Scientist: The target is a Mor transcription activator domain-containing protein from Arcobacteraceae.

Target sequence: MSANHFNVYELLVSNIGEEKAFELCEKLGGIDLTIPTKAHKTYRVRVLVNKHKEILKDENKKNRFVKIFSKELKISKSVIYKILKENEND

Starting nanobody, numbered sequentially: EVQLVESGGGLVQPGRSLTLSCAASGSVSKYDEHGWYRQAPGKQRELVAAIIFGFPIEADSVKGRFTISRDNAKNSIYLQMNSLRPEDTALYYCARAAETPGWKFYWGQGTQVTVSS

Predicted complex (target, then binder):
Amino acid sequence: MSANHFNVYELLVSNIGEEKAFELCEKLGGIDLTIPTKAHKTYRVRVLVNKHKEILKDENKKNRFVKIFSKELKISKSVIYKILKENEND
Amino acid sequence: EVQLVESGGGLVQPGRSLTLSCAASGSVSKYDEHGWYRQAPGKQRELVAAIIFGFPIEADSVKGRFTISRDNAKNSIYLQMNSLRPEDTALYYCARAAETPGWKFYWGQGTQVTVSS
């Protein structure tokens, strides 16, 4: 067997623990995935924007939210403003 | 696992102030929203205030009267409740939630706030 045969599962175990790694393989085993570099961040922003939709209608709160979350998540302000605009049209 | 311990509730006269405290123990994430909910008899539980990354979120009914703050070193949040009214009477719950509503929600046992003459 090649030395690389175990790398993916052991990589998962070392990062998320064996129980979660096992469950992940039971649910998603055999598919090819690219681990996102940004989608996990924008997903969190969408959840928060939807949860606090009414409060974020205030322009000052909206601008402060964008400034803080752009800095904390290291994503552009334009991406966050786009998410806010999309949520307003719902 | 996370455990939340509330304190600071009590009986007060209208117009007075209270400070609620909530300490979180266990492994917590800076990405989680941490906040206060309240439930009055016969009513649904409602958000009072929350904070994430230092961004405060306050319900309209308490805006200008209640202030939420966080002490990251103590894994604690505080709710300063000023100008209390009888309609603020409720069981106040500390809650900590992942950014996705379907994930884990951790609740405290609640602390009673009663505002009456």
């Amino acid at each position: 067997m090649s030395a690389n045969h175990f790398n993916v599962y052991e990589l998962l175990v070392s990062n998320i623990g064996e129980e979660k790694a096992f469950e992940l393989c039971e649910k998603l085993g055999g598919i090819d995935l690219t681990i996102p570099t940004k989608a996990h961040k924008t997903y969190r922003v969408r959840v928060l924007v939807n949860k606090h939709k009414e409060i974020l209608k205030d322009e000052n709160k909206k601008n402060r939210f964008v400034k803080i979350f752009s800095k904390e998540l290291k994503i552009s302000k334009s991406v966050i403003y786009k998410i806010l605009k999309e949520n307003e049209n719902d | 696992e996370v455990q939340l311990v509330e304190s600071g509730g009590g009986l007060v006269q209208p117009g007075r102030s209270l400070t609620l405290s909530c300490a979180a123990s266990g492994s917590v994430s800076k990405y989680d929203e941490h906040g206060w909910y309240r439930q009055a008899p016969g009513k649904q539980r409602e958000l009072v205030a929350a904070i994430i990354f230092g961004f405060p979120i306050e319900a309209d009914s308490v805006k200008g009267r209640f202030t939420i703050s966080r002490d990251n070193a103590k894994n604690s949040i505080y709710l300063q409740m000023n100008s209390l009214r009888p309609e603020d009477t409720a069981l106040y719950y500390c809650a900590r939630a992942a950014e996705t509503p379907g994930w884990k929600f951790y609740w405290g046992q609640g602390t009673q706030v009663t505002v009456s003459s």

Colleague: All structures and binding effects here are computed, and would need experiments to confirm them.

Scientist: Is E33D/F55L/E99P in the nanobody an upgrade?

Colleague: No, a predicted downgrade. Originally, binder E33 forms a salt bridge with target K51 and a hydrogen bond with H52, while binder F55 nestles among target L56, K61, R64, F65, I68 and F69. Shortening either could loosen the fit, but the variant has no reliable pose to show it.

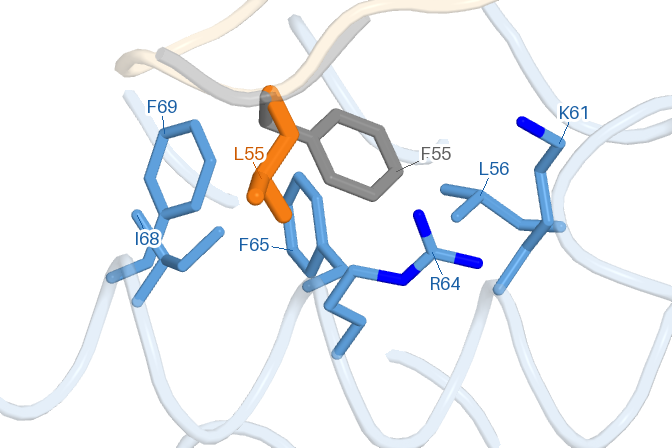
F55L overlaid on the earlier pose, with the old side chain gray, the new one orange, and target L56, K61, R64, F65, I68 and F69 blue. These views use one predicted model apiece and draw its polar contacts as dashes; the description keeps to bonds found in a majority of the models.

Scientist: Is F53N/E99V predicted to strengthen or weaken binding?

Colleague: Predicted to weaken it. Binder F53, in CDR2, rests against target F69, E72 and L73, whereas binder E99 only grazes target V47. A small, polar asparagine probably covers that largely hydrophobic patch poorly, though the new contacts are uncertain.

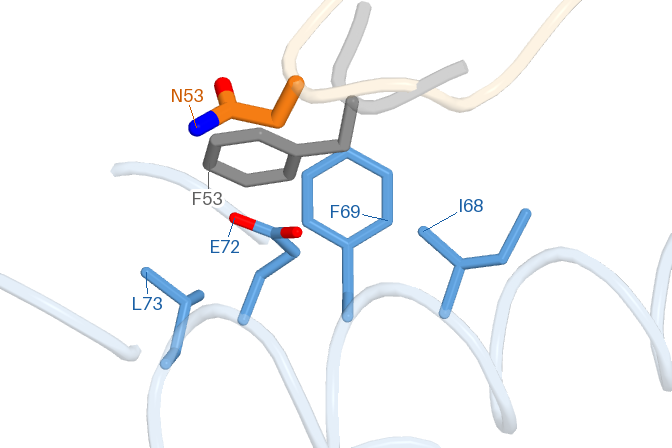
F53N beside target I68, F69, E72 and L73.

Scientist: Where does E33Y/I52V/P101Y stand relative to the working design?

Colleague: Far behind in predicted binding, with no dependable pose. Tyrosine removes the charge that binder E33 offers target K51, and valine trims binder I52 where it meets target L48 and F69. The lost charge is a plausible cause, but isn't tested alone.

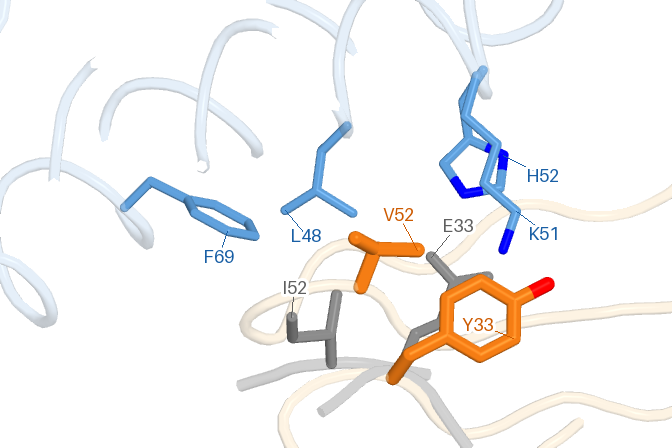
E33Y/I52V overlaid on the earlier pose, with target L48, K51, H52 and F69.

Scientist: Is E33Y/I57W/P101M an upgrade?

Colleague: No, a large predicted downgrade. Target K51 again loses its acidic partner, and tryptophan may be too bulky where binder I57 lies against target H52 and I55. Without a trustworthy pose, both explanations are inferences.

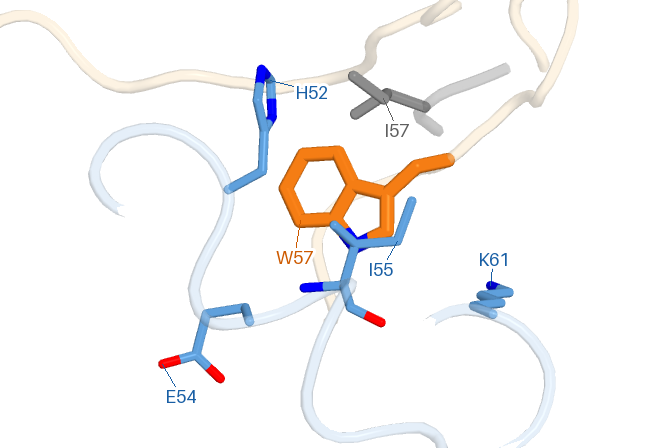
I57W near target H52, E54, I55 and K61.

Scientist: Should Y31G/I52W/E58Y strengthen or weaken binding?

Colleague: It's predicted to weaken it. Glycine removes the ring that binder Y31 lays against target R44 and L73, while tryptophan may crowd target L48 and F69. Binder E58 has only marginal contacts to lose. How the variant would sit is unclear.

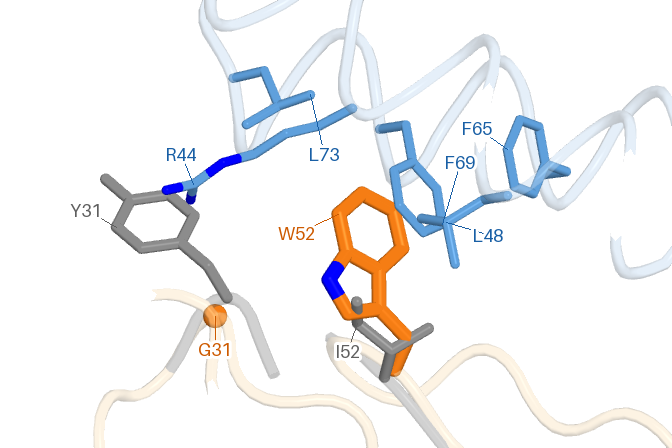
I52W/Y31G overlaid on the earlier pose, with target R44, L48, F65, F69 and L73.

Scientist: How does I52L/I57T/W103L compare with the working design?

Colleague: It's predicted to fall behind, so the starting sequence stays. Both binder isoleucines provide CDR2 packing. Leucine alters the shape facing target L48 and F69, and threonine offers target I55 less hydrophobic surface. Either might matter, but no convincing pose emerges.

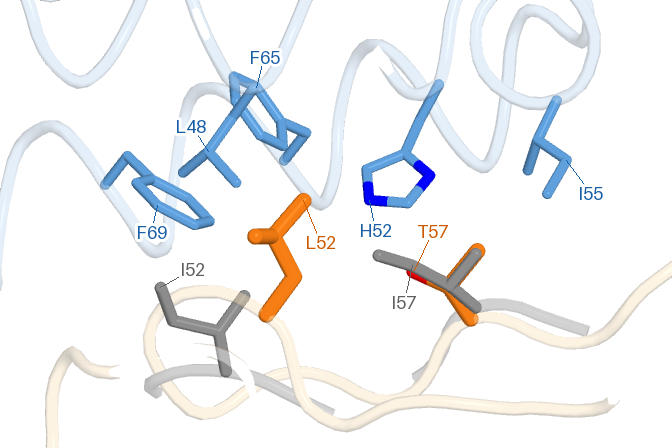
I52L/I57T overlaid on the earlier pose, with target L48, H52, I55, F65 and F69.

Scientist: Is A98G/E99P/P101I an upgrade?

Colleague: Yes, a predicted upgrade, and it becomes the working design. In CDR3, P99 now presses against target R44, and binder W103 gains contact with target Y43. In exchange, binder Y31 stops packing against target R44, and binder T100 leaves target Y43 and V47. Glycine frees the backbone and proline restricts it, so the changes may together reshape the loop.

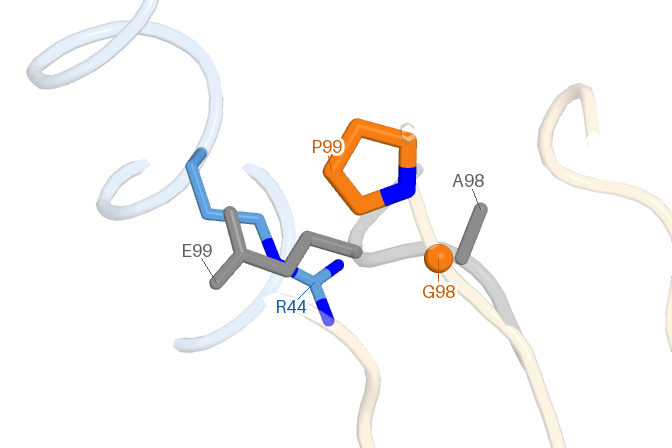
E99P/A98G beside target R44, with the old binder overlaid on the new pose.

Scientist: Is E33Q/F53N/I57W expected to strengthen or weaken binding?

Colleague: Expected to weaken it greatly. Glutamine keeps the size of binder E33 but cannot form its salt bridge with target K51. The ring facing target F69 and L73 also goes, and bulk arrives near target I55. With no reliable pose, the blame can't be divided.

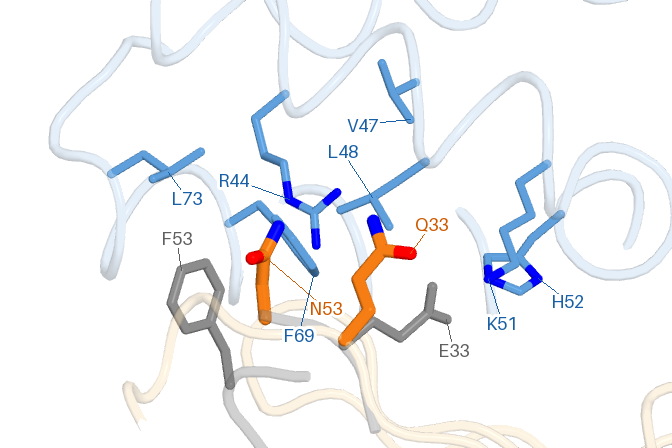
E33Q/F53N overlaid on the earlier pose, with target residues including K51, H52, F69 and L73.

Scientist: Where does D32S/W103R/F105M stand?

Colleague: Far behind in the predictions, and its placement is unresolved. In the working design, binder W103 lies against target Y43, R44 and V47. Putting arginine there while removing the binder's acidic D32 could create repulsion near target R44. Binder F105 makes only glancing contact with target K51.

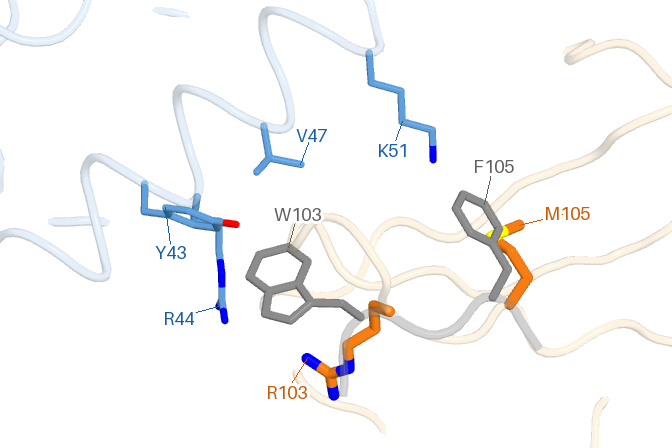
W103R/F105M with target Y43, R44, V47 and K51.

Scientist: Is K30A/G54Y/F55W an upgrade?

Colleague: No, a steep predicted downgrade. Alanine removes the working design's salt bridge from binder K30 to target E72. The other changes enlarge CDR2 where its F55 already fits against target F65, I68 and F69. Crowding is plausible, although there's no firm pose to confirm it.

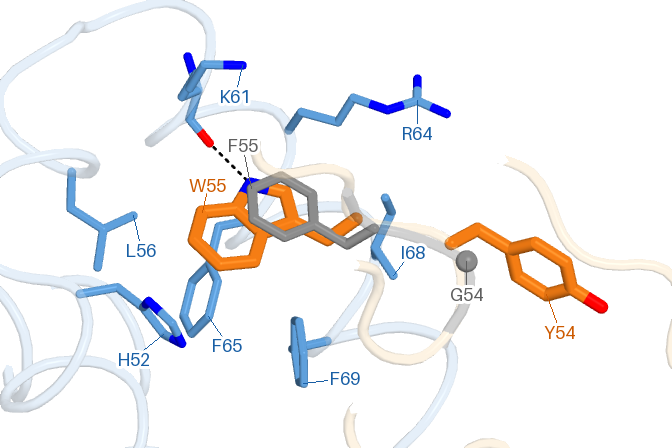
F55W/G54Y with target residues including L56, R64, F65, I68 and F69.

Scientist: Does I52V/G54S/F105W strengthen or weaken predicted binding?

Colleague: It's predicted to strengthen it, and all three changes carry forward. Binder V52 keeps the contacts with target L48 and F69. Binder S54 brushes target I68, and binder F53 now packs there too, though binder E33 loses its packing against target H52. Binder W105, like the phenylalanine before it, just reaches target K51. These modest shifts don't single out a cause.

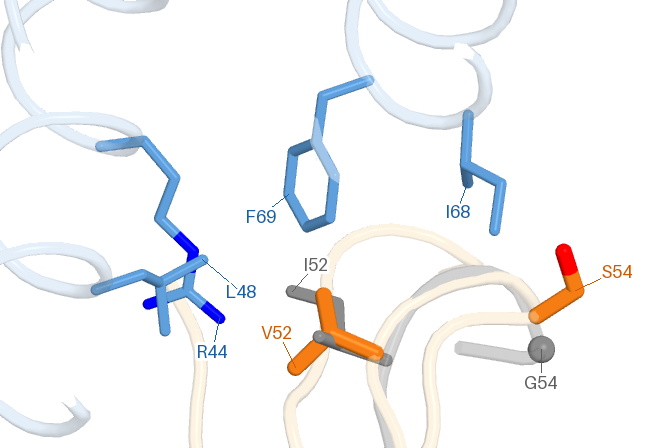
I52V/G54S with target R44, L48, I68 and F69.

Scientist: Where does S54D/F55L stand against this working design?

Colleague: Far behind in computed binding. Binder D54 puts a negative charge near target E72, which probably repels it. Binder L55 keeps most of phenylalanine's contacts but no longer reaches target L56, and binder Y31 loses target L73. A new hydrogen bond from the binder's P56 backbone to target K61 apparently doesn't compensate.

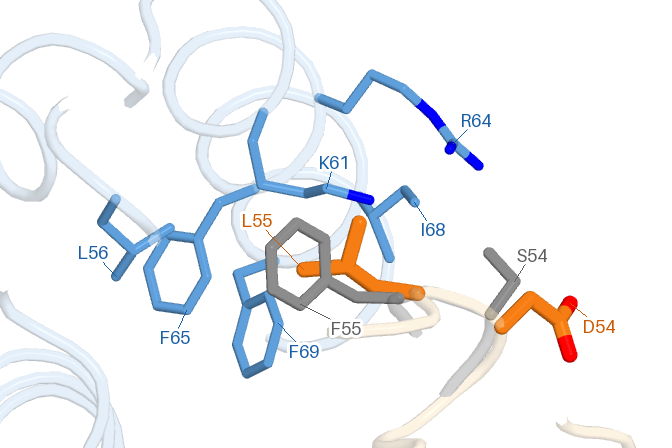
F55L/S54D with target L56, K61, R64, F65, I68 and F69.

Scientist: Is D32E/F53D/S54V an upgrade?

Colleague: No, a large predicted downgrade, without a credible pose. Binder F53 covers target I68, F69, E72 and L73. Aspartate there would put a charge against hydrophobic side chains and beside another acid. That seems the likeliest problem, since binder D32 and S54 make only light contacts.

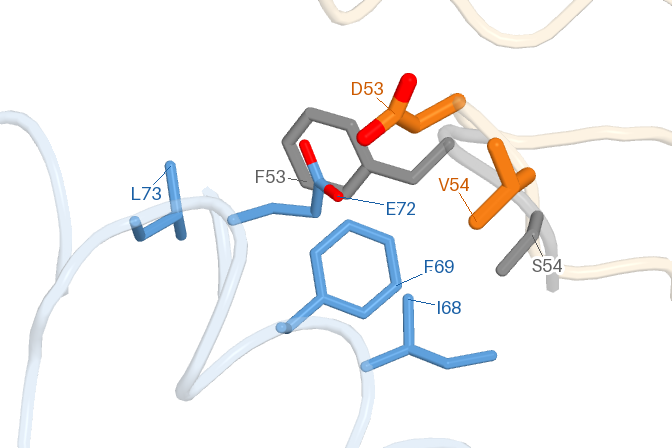
F53D/S54V beside target I68, F69, E72 and L73.

Scientist: Would E33Y/F55L strengthen or weaken binding?

Colleague: It's predicted to weaken it sharply. The binder gives up both its charge pairing with target K51 and the ring reaching target L56. The new contacts can't be trusted, but each change also appears in earlier weaker designs, suggesting that the original residues suit these sites.

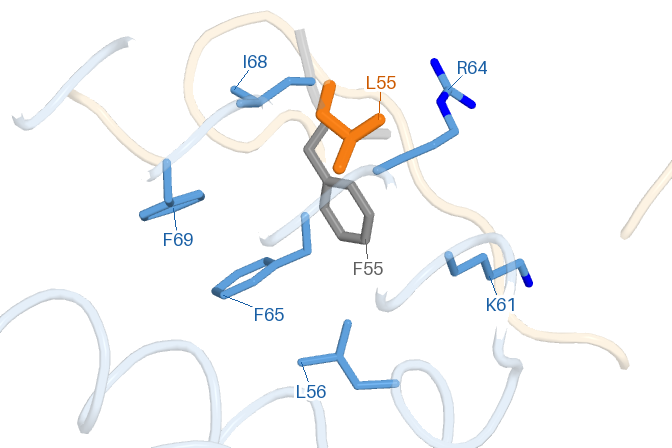
F55L among target L56, K61, R64, F65, I68 and F69.

Scientist: How does F53L/F55K/I57L compare?

Colleague: It's predicted to trail far behind, with no settled pose. Both binder rings around target I68 and F69 disappear. Lysine would also bring a positive charge into a mostly hydrophobic site bordered by target R64, which is probably costly. The subtler change facing target H52 and I55 can't be judged separately.

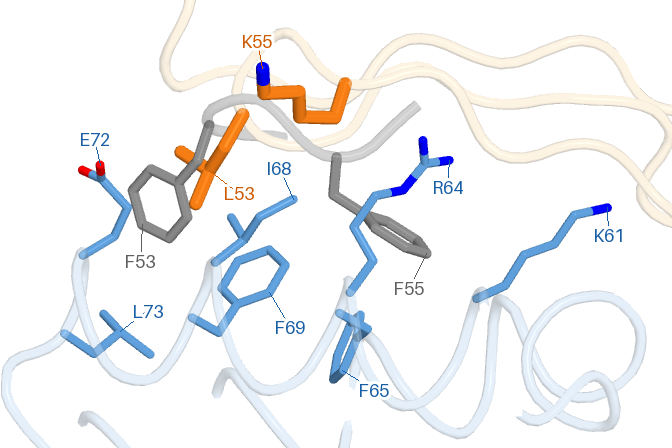
F55K/F53L with target K61, R64, F65, I68, F69, E72 and L73.

Scientist: Is K30R/H34M/F55L an upgrade?

Colleague: No, a major predicted downgrade. Binder R30 preserves the salt bridge with target E72, and binder position 34 has no stable contact either way. But binder L55 misses target L56 and F69, and binder F53 loses target L73. Poorer CDR2 packing may outweigh new packing against target R44 and K51, though H34M could act indirectly.

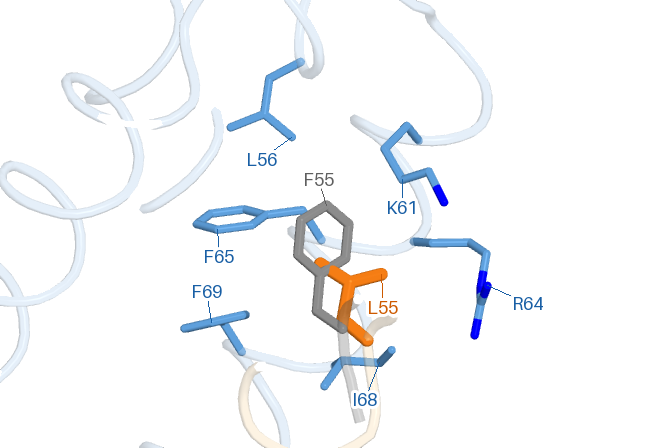
F55L beside target L56, K61, R64, F65, I68 and F69.

Scientist: Is K30H/V52H/S54V predicted to strengthen or weaken binding?

Colleague: Predicted to weaken it considerably. Histidine is mostly uncharged at neutral pH, so it would poorly replace binder K30 opposite target E72. It's also larger and more polar than binder V52, which faces the hydrophobic target L48 and F69. That reasoning rests on the old contacts, as the new pose is uncertain.

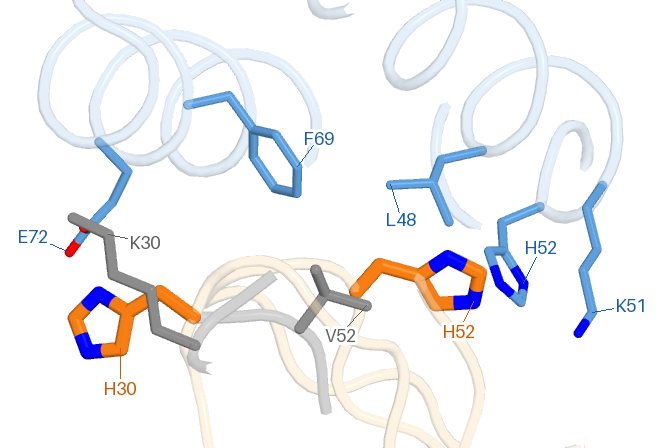
V52H/K30H overlaid on the earlier pose, with target L48, K51, H52, F69 and E72.

Scientist: Where does E58D/A97L/W105D stand?

Colleague: About level in predicted binding, so the working design stays. Binder D58 still skims target I55, binder L97 brushes target K51, and binder D105 makes no lasting contact. All three original residues are peripheral, which may explain the tolerance. Binder T100 regains target Y43 and V47 without an evident net benefit.

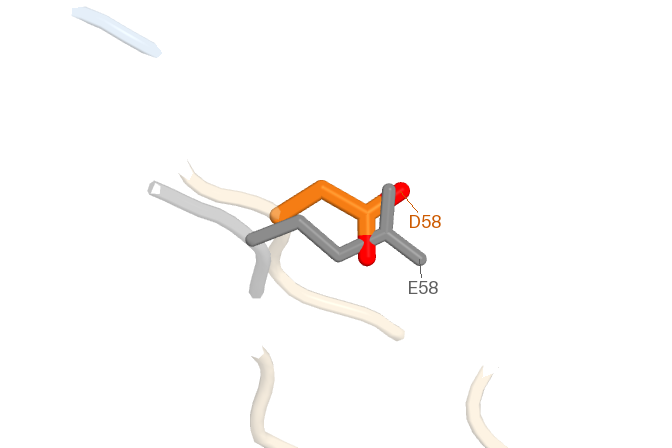
E58D, with no target residue near enough to be drawn.

Scientist: Is G102N/W103G an upgrade?

Colleague: Yes, a predicted upgrade, and both changes are kept. Binder W103's packing against target R44 goes, and neither new residue holds a target contact. Instead, the binder backbone gains hydrogen bonds from P99 to target R44 and from I101 to target Y43. Binder T100 also settles against target Y43, while binder F53 loses target I68. Moving the glycine and removing a bulky ring may let CDR3 lie closer.

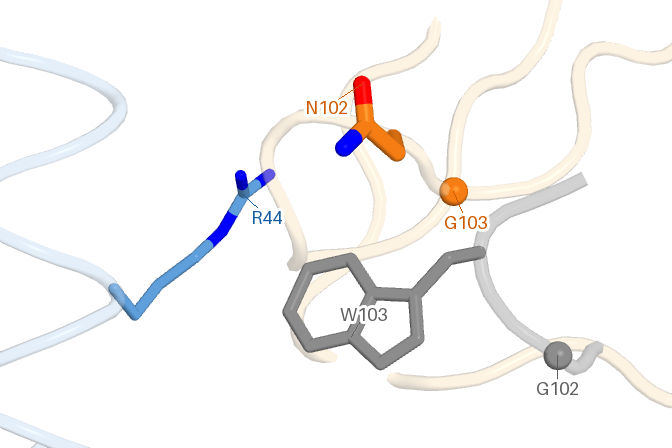
W103G/G102N near target R44.

Scientist: Which design is best overall?

Colleague: That one, which combines I52V/G54S/A98G/E99P/P101I/G102N/W103G/F105W. Its predicted binding is far better than the starting nanobody's, with moderate confidence in the modelled interface.

Final sequence: EVQLVESGGGLVQPGRSLTLSCAASGSVSKYDEHGWYRQAPGKQRELVAAIVFSFPIEADSVKGRFTISRDNAKNSIYLQMNSLRPEDTALYYCARAGPTINGKWYWGQGTQVTVSS

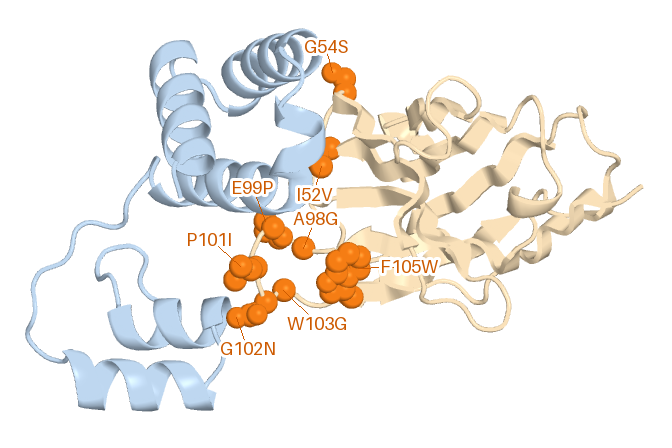
The whole final complex, with the target pale blue, the binder pale orange, and side chains that differ from the start as orange spheres.

Scientist: What does this target want from a binder?

Colleague: The predictions favor a closely fitted hydrophobic CDR2. That means phenylalanine at binder 55 among target L56, F65, I68 and F69, and another at binder 53 over target F69 and L73. Beside them, they favor valine or isoleucine at binder 52 against target L48, and isoleucine at binder 57 against target H52 and I55.

Around that core, they favor keeping binder E33 for target K51 and H52, binder Y31 for target R44 and L73, and possibly a positive residue at binder 30 near target E72. CDR3 seems to need a shape that brings its backbone at 99 and 101 to target R44 and Y43.

They disfavor replacing either CDR2 phenylalanine, removing the charge at binder 33, or adding bulk at binder 52 or 57. Acids near target E72 and extra positive charge near target R44 also fare poorly. Because every design combines changes, each preference for a single position remains an inference.